Interviewer: The target is a kanamycin resistance protein from Deinococcaceae, with this sequence: MQIRYGRVELKRITELTVADWRLMHAFFRDRELADWNGARPVRLPLWLFKRILLEEEQAGDKWGFGIYTEGRLIGSVELYHLQPAFPVQPTQGTLGIMIGDRTLLGHGYGREALMALAVYAFQQLQPPLDRIRLTTFLHNVRAQRCFARVGFQVKSHAQKGDSTSVNMELTRLDFLKQLQSGGEVL

The starting design is a 65-residue minibinder: MARLSDVDGVYVAIRHDEDGRPVLYLRLFSRDGRNGRPTIRATIPLEDLDVDDIPELVLFLESLQ

Predicted complex (target, then binder):
Amino acid sequence: MQIRYGRVELKRITELTVADWRLMHAFFRDRELADWNGARPVRLPLWLFKRILLEEEQAGDKWGFGIYTEGRLIGSVELYHLQPAFPVQPTQGTLGIMIGDRTLLGHGYGREALMALAVYAFQQLQPPLDRIRLTTFLHNVRAQRCFARVGFQVKSHAQKGDSTSVNMELTRLDFLKQLQSGGEVL
Amino acid sequence: MARLSDVDGVYVAIRHDEDGRPVLYLRLFSRDGRNGRPTIRATIPLEDLDVDDIPELVLFLESLQ
Repeated sequence: MQIRYGRVELKRITELTVADWRLMHAFFRDRELADWNGARPVRLPLWLFKRILLEEEQAGDKWGFGIYTEGRLIGSVELYHLQPAFPVQPTQGTLGIMIGDRTLLGHGYGREALMALAVYAFQQLQPPLDRIRLTTFLHNVRAQRCFARVGFQVKSHAQKGDSTSVNMELTRLDFLKQLQSGGEVL
Repeated sequence: MARLSDVDGVYVAIRHDEDGRPVLYLRLFSRDGRNGRPTIRATIPLEDLDVDDIPELVLFLESLQ
């Protein structure tokens, strides 16, 4: 099954090549990209990084994807904390996304990857999910705007130490309504 | 994938799987998690370990000191 939107294709992490795994690992070890995403660089060696992520995929704990444009890996997107938990069919998940190619930051690839994931989760998957959730920091205004353009809505705030987190949600019903009123052919 | 960046602690053991084969068992966690539960688990059959991967594992484990 093809998972595409605009310039982006999503492929399950089980499809990543050896070269792709090296690149994915480099994305998550990059200090500048980590700072951009409000995270720390991953310290795991490549083989352990790969093994953990594939074991989680196999266990049904998450659905992980590489983000590709023109056949080239540029980042990752995933749904984790799938609820209800395996082996029950999930109805919701939590979103994580990272564009790893620095030259593509700020050029809409993140939005297209989110749209590809939403189309997959809400229209292609059988049965479809009911909702996708995410948490980001209040100060991360760029990410919030990107999520809002996809259709995510703020549902709550929470204090976490010195930081305020923002919880956002996109429902299947609202996503489908948005596509119809937007007039885009799917 | 973001949770992998939060790892600053590890529990390491040699265990046996349900077939009796030895595995390297890792529990990776954030020390800020006061409940003591591991956040990430990995099991690696010893037969799957490449001798070239061991130095990288040792360096990683040492970085968590």

How does it sit on the target?

Designer: The structures and effects here all come from computation, not experiment. The binder's M1 rests against target F28, L53 and S76, with a backbone hydrogen bond to E78, and its L4 meets target L44, F49 and L53. Binder I44, L49, D53 and L57 gather around target W47, while binder F60 covers target R43, L44 and P45.

Interviewer: What's the binding verdict on M1→K in the binder?

Designer: Unfavorable: weaker binding is predicted. Methionine at this loop position lies among largely nonpolar target side chains, where lysine's charge may be costly. The variant has no reliable pose, so its contacts are unknown. The starting design remains the template, the best so far, on which each variant is built.

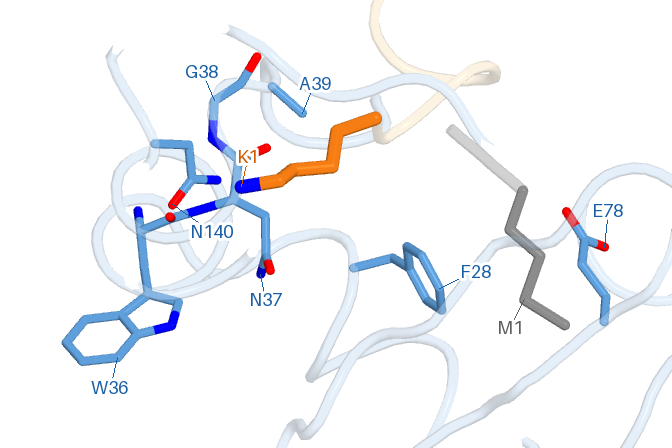
M1→K laid onto the earlier pose near target F28, W36 and E78, with the old side chain gray, the new one orange and target residues blue. Each close-up shows one of several predicted models, with close polar atoms joined by dashes; some don't hold up in repeat predictions, and the text doesn't count them.

Interviewer: Is the S5→G variant expected to keep, gain or lose binding?

Designer: It is likely to gain binding. Serine in the first helix leans on target R40 and hydrogen-bonds to its backbone, whereas glycine only grazes R40, P41 and V42. Those contacts don't explain the gain, though glycine may let the chain settle more comfortably. G5 joins the template.

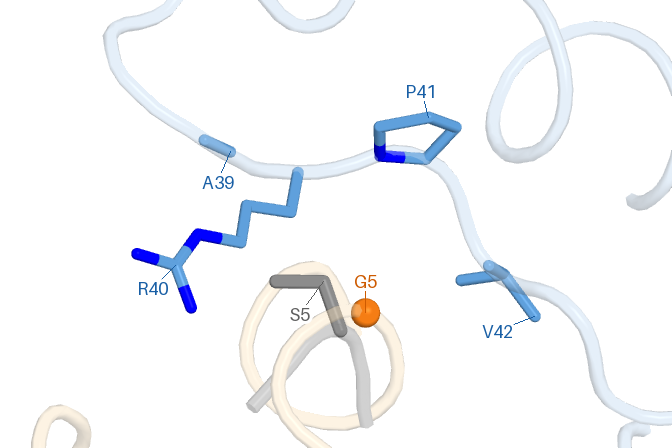
S5→G beside target R40, P41 and V42.

Interviewer: Should I worry about what A42→L does to binding?

Designer: No, it is predicted to enhance it. Alanine on the third strand makes no lasting contact, but leucine reaches target L48 and I52, probably burying more of that hydrophobic surface. Binder A2 also picks up target F28, and binder L28 picks up target I52. The template now carries G5 and L42.

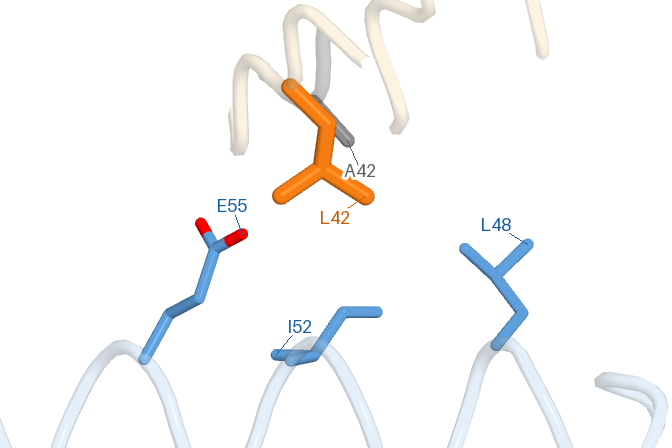
A42→L with target L48, I52 and E55.

Interviewer: What's L26→F likely to do to binding?

Designer: Likely diminish it. Leucine on the second strand sits against target L48, while phenylalanine only brushes W47 and L48. The rigid ring may fit this space poorly, and a new contact between binder L57 and target W47 doesn't compensate. L26 stays.

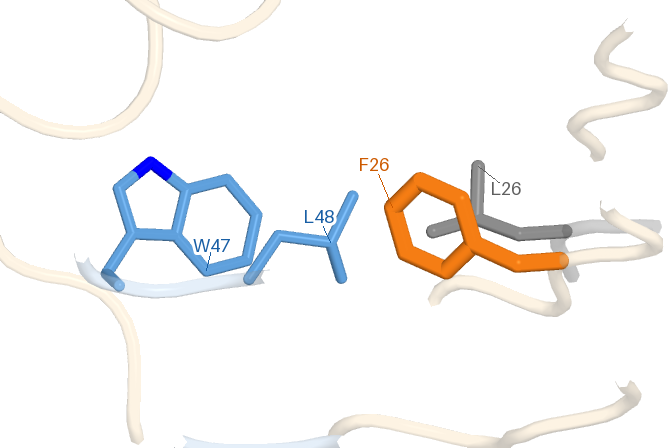
L26→F beside target W47 and L48.

Interviewer: What's the verdict on L4→S?

Designer: Unfavorable, with weaker predicted binding. Leucine in the first helix nestles among target L44, F49, I52 and L53. Small, polar serine just skims target A39 and presumably cannot hold that patch. The pose shifts, and binder M1 leaves target F28, L53 and S76 for N37. Binder D6 gains a salt bridge to target R40, but the template keeps L4.

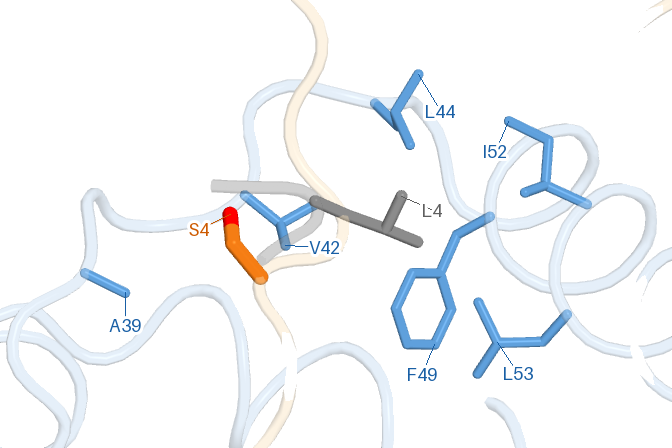
L4→S with target A39, L44, F49, I52 and L53.

Interviewer: Would you expect D48→W to keep, gain or lose binding?

Designer: I'd expect it to lose binding. In the template, this loop aspartate has only a glancing contact with target R51, and tryptophan lies against that arginine more fully. The added contact doesn't account for the loss; perhaps a negative charge near R51 is worth more. D48 stays.

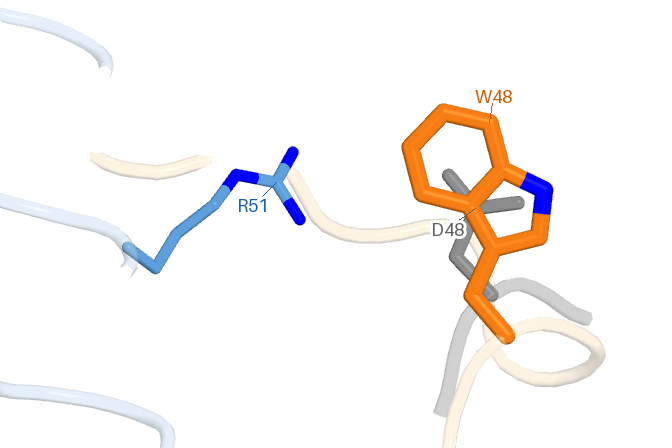
D48→W beside target R51.

Interviewer: Is there cause for concern with M1→L, G5→D and P45→D together?

Designer: Yes, binding is predicted to worsen greatly. In the template, M1 contacts target M24, F28, L53 and S76, G5 skims target R40 through V42, and the third strand's P45 grazes target R51. The variant has no dependable pose to compare, and the blame can't be assigned to any one mutation. None is kept.

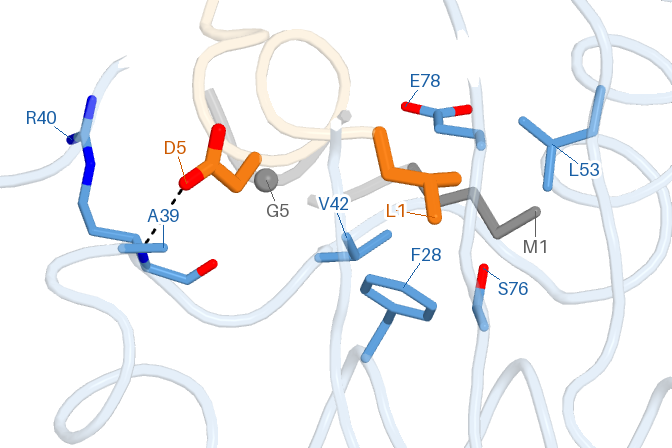
M1→L and G5→D with target F28, R40, V42, L53 and E78.

Interviewer: What is L64→E likely to do?

Designer: Likely weaken binding. Leucine near the end of the second helix lightly touches target R43, and glutamate forms a salt bridge with it. Elsewhere, though, binder A2 loses target F28 and binder L28 loses target I52. A salt bridge may bring little here, since both charges must give up some water to pair. The template is unchanged.

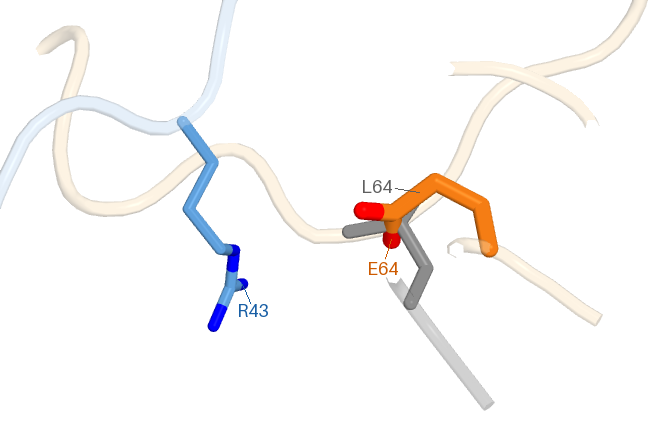
L64→E beside target R43.

Interviewer: And the binding verdict on L64→D?

Designer: Unfavorable: modelled binding is weaker. Aspartate also turns the light touch on target R43 into a salt bridge, while binder S63 hydrogen-bonds to R43 and binder V7 reaches target L44. These gains don't explain the result, though aspartate's poor fit to helices could contribute. L64 stays.

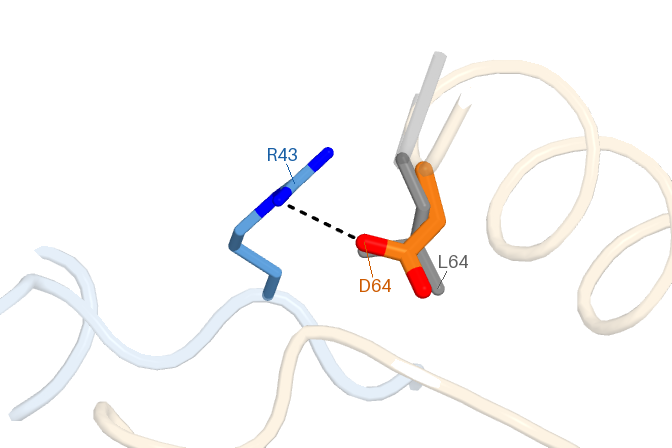
L64→D beside target R43.

Interviewer: Is R34→A expected to keep, gain or lose binding?

Designer: It is likely to keep it. Neither arginine nor alanine in this binder loop holds a steady contact with the target, so there is apparently little to lose. With no clear gain, the template retains R34.

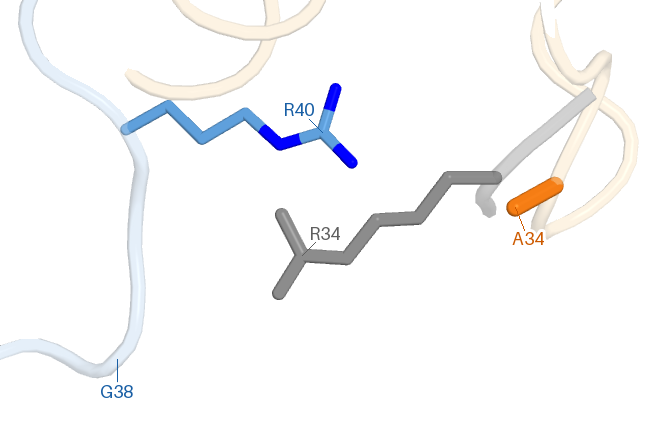
R34→A with target G38 and R40.

Interviewer: Should I be worried about L64→G?

Designer: Yes, binding is predicted to worsen. Glycine gives up the light contact with target R43, and binder L28 loses target I52. Since glutamate, aspartate and glycine all fall short here, leucine may help by combining a nonpolar side chain with a preference for helices. It stays.

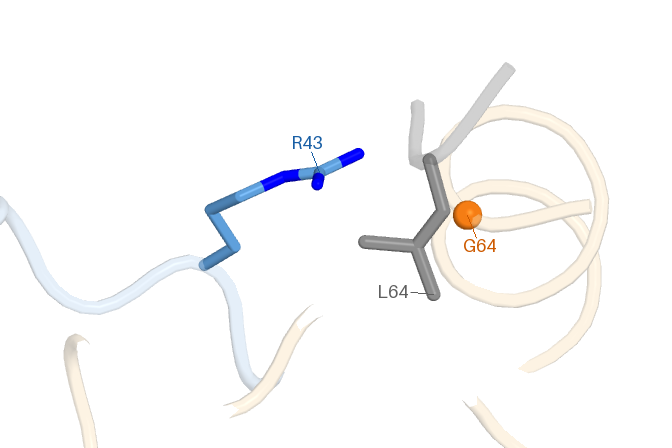
L64→G beside target R43.

Interviewer: What are L4→I, L42→Y and L64→I likely to do together?

Designer: Likely diminish binding sharply. Binder L4 and L42 both press on the hydrophobic surface around target I52, and L64 skims target R43. No trustworthy pose emerges for the variant. Altered branching or the larger tyrosine might spoil the fit, but their effects can't be separated. All three leucines remain.

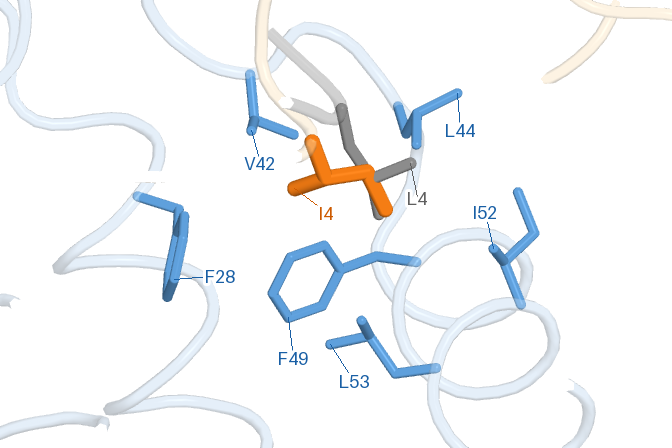
L4→I among target L44, F49, I52 and L53.

Interviewer: What's the verdict on M1→I, N35→R and L57→I combined?

Designer: Very unfavorable: predicted binding is far weaker. Binder I1 keeps target F28, L53 and E78 but drops M24 and S76. Loop residue 35 loses a faint touch on target K160, and I57 in the second helix settles on target P45 and L48, where leucine only grazes W47 and L48. The pose shifts and binder L4 loses target L44 and L53, which may be the real cost, whichever mutation causes it. The template stands.

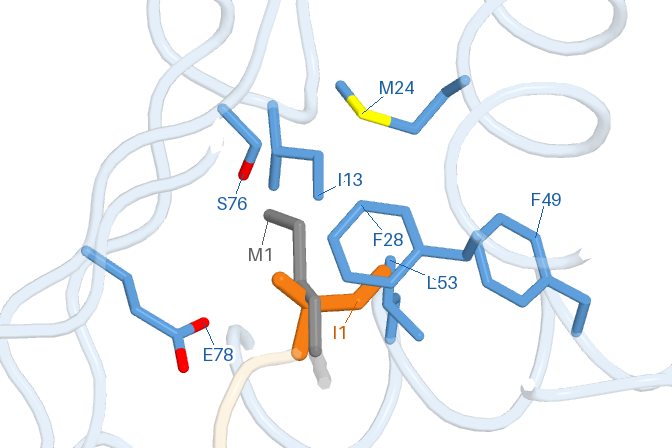
M1→I with target M24, F28, L53, S76 and E78.

Interviewer: Would L4→E keep, gain or lose binding?

Designer: It is expected to lose a great deal. Leucine's partners, target L44, F49, I52 and L53, are all nonpolar and offer a carboxylate nothing to pair with. The variant can't be placed reliably, but together with serine it suggests this position needs a hydrophobic side chain. L4 stays.

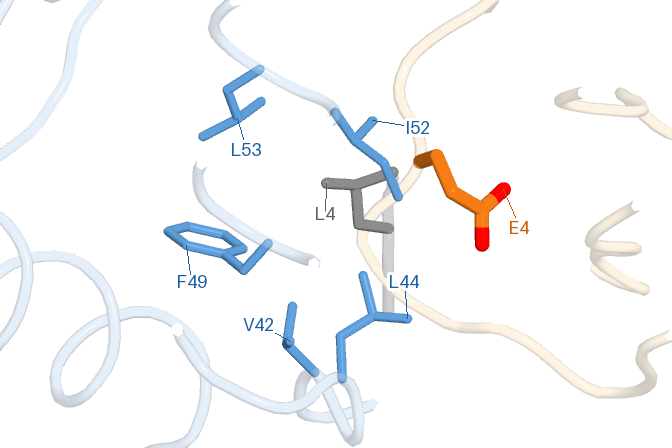
L4→E among target L44, F49, I52 and L53.

Interviewer: Need I worry about R34→Q?

Designer: No, it seems to leave predicted binding alone. Glutamine, like arginine and alanine, makes no persistent target contact from this loop, so the position looks tolerant. The template doesn't change.

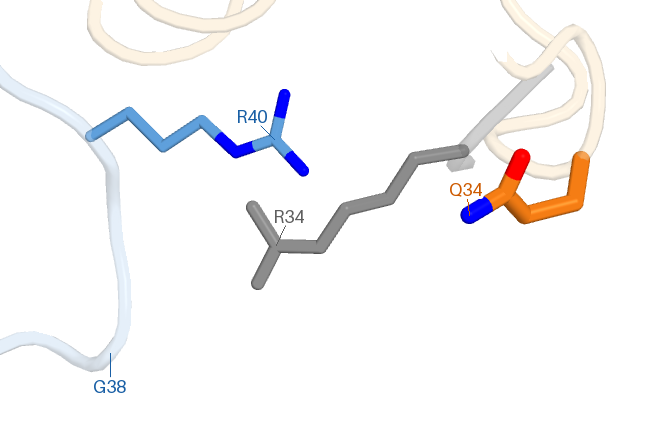
R34→Q with target G38 and R40.

Interviewer: What's L24→Y likely to do to binding?

Designer: Likely reduce it severely. Leucine on the second strand just brushes target W47, and tyrosine has no steady partner. The pose shifts, taking binder M1 from target F28, L53 and S76 to Y80, T135 and T136. The bulkier ring may disturb the binder's own packing and so move the interface. L24 stays.

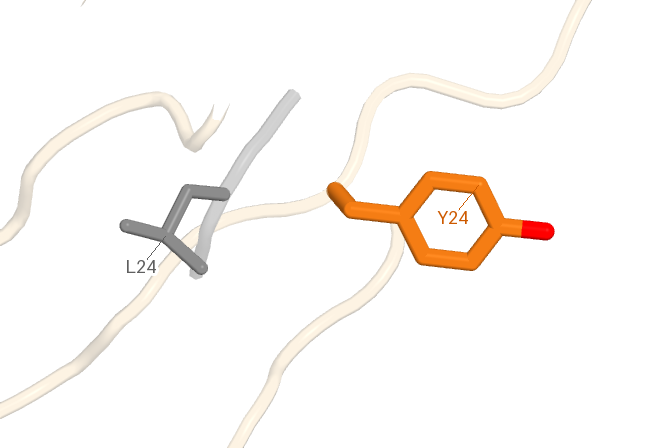
L24→Y, with the old binder laid onto the new pose and no target residue close enough to draw.

Interviewer: What's the binding verdict on L26→I, G33→E and L61→K together?

Designer: Favorable: stronger binding is predicted. On the second strand, I26 only skims target W47 and L48, where leucine rests on L48. Neither loop position 33 nor position 61 in the second helix has a steady target contact, before or after. The gain may be indirect, since binder L28 now meets target L44 and binder L57 meets target W47. No single mutation can be credited, and all three enter the template.

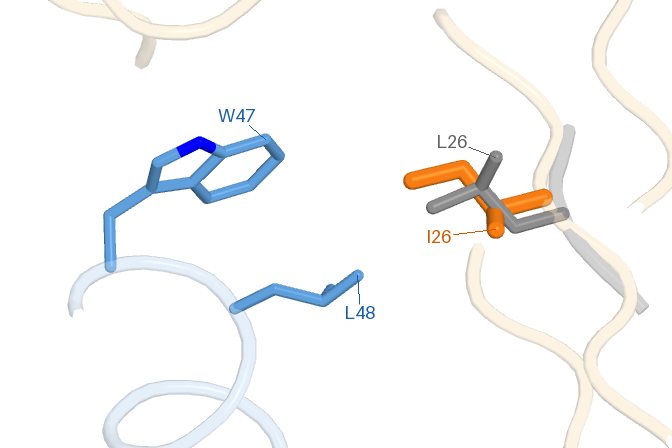
L26→I beside target W47 and L48.

Interviewer: Is M1→S expected to keep, gain or lose binding?

Designer: It is likely to keep it. Serine trades methionine's packing and backbone hydrogen bond for light touches on target F28, V42, F49, L53, K62 and E78. The contacts don't explain why that costs so little, but it suggests lysine's trouble lies in its charge more than in the missing methionine. The template keeps M1.

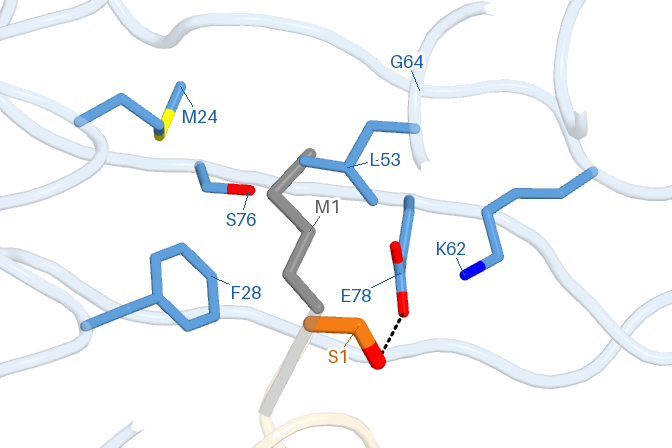
M1→S with target F28, L53, K62, S76 and E78.

Interviewer: Which design comes out best overall?

Designer: The one carrying S5→G, L26→I, G33→E, A42→L and L61→K. It is predicted to bind far better than the start, with a confidently modelled interface. Its sequence is: MARLGDVDGVYVAIRHDEDGRPVLYIRLFSRDERNGRPTIRLTIPLEDLDVDDIPELVLFKESLQ

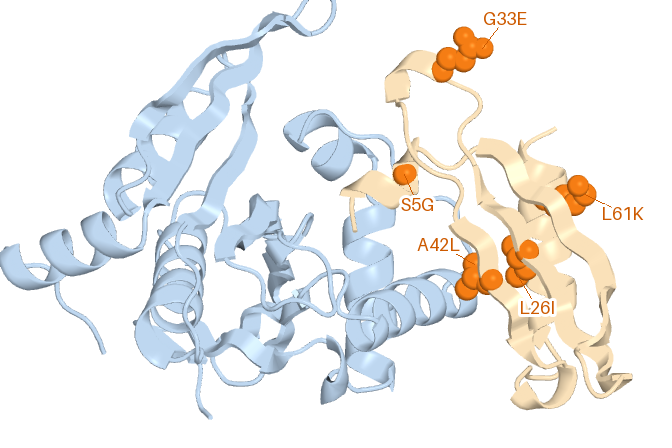
The final complex, with the target pale blue, the binder pale orange and side chains that differ from the start as orange spheres.

Interviewer: So what does this target want from a binder?

Designer: The predictions favor nonpolar side chains covering target L44, L48, F49, I52 and L53. Binder L4 is central there, with L28 and L42 extending the cover from the strands. Target W47 is surrounded by binder I44, L49, D53, E56 and L57, with D53 adding a backbone hydrogen bond. The binder's aromatic F60 lies across target R43 through P45, its L64 rests on target R43, and its D8 forms a salt bridge with target R40. Glycine is favored over serine at binder position 5, position 1 accepts methionine or serine, and position 34 is tolerant.

The predictions argue against polar or charged residues at binder position 4, lysine at 1, and the aromatic replacements at 24, 26 and 48. They also favor leucine at 64 over glycine or an acid, even when the acid makes a new salt bridge.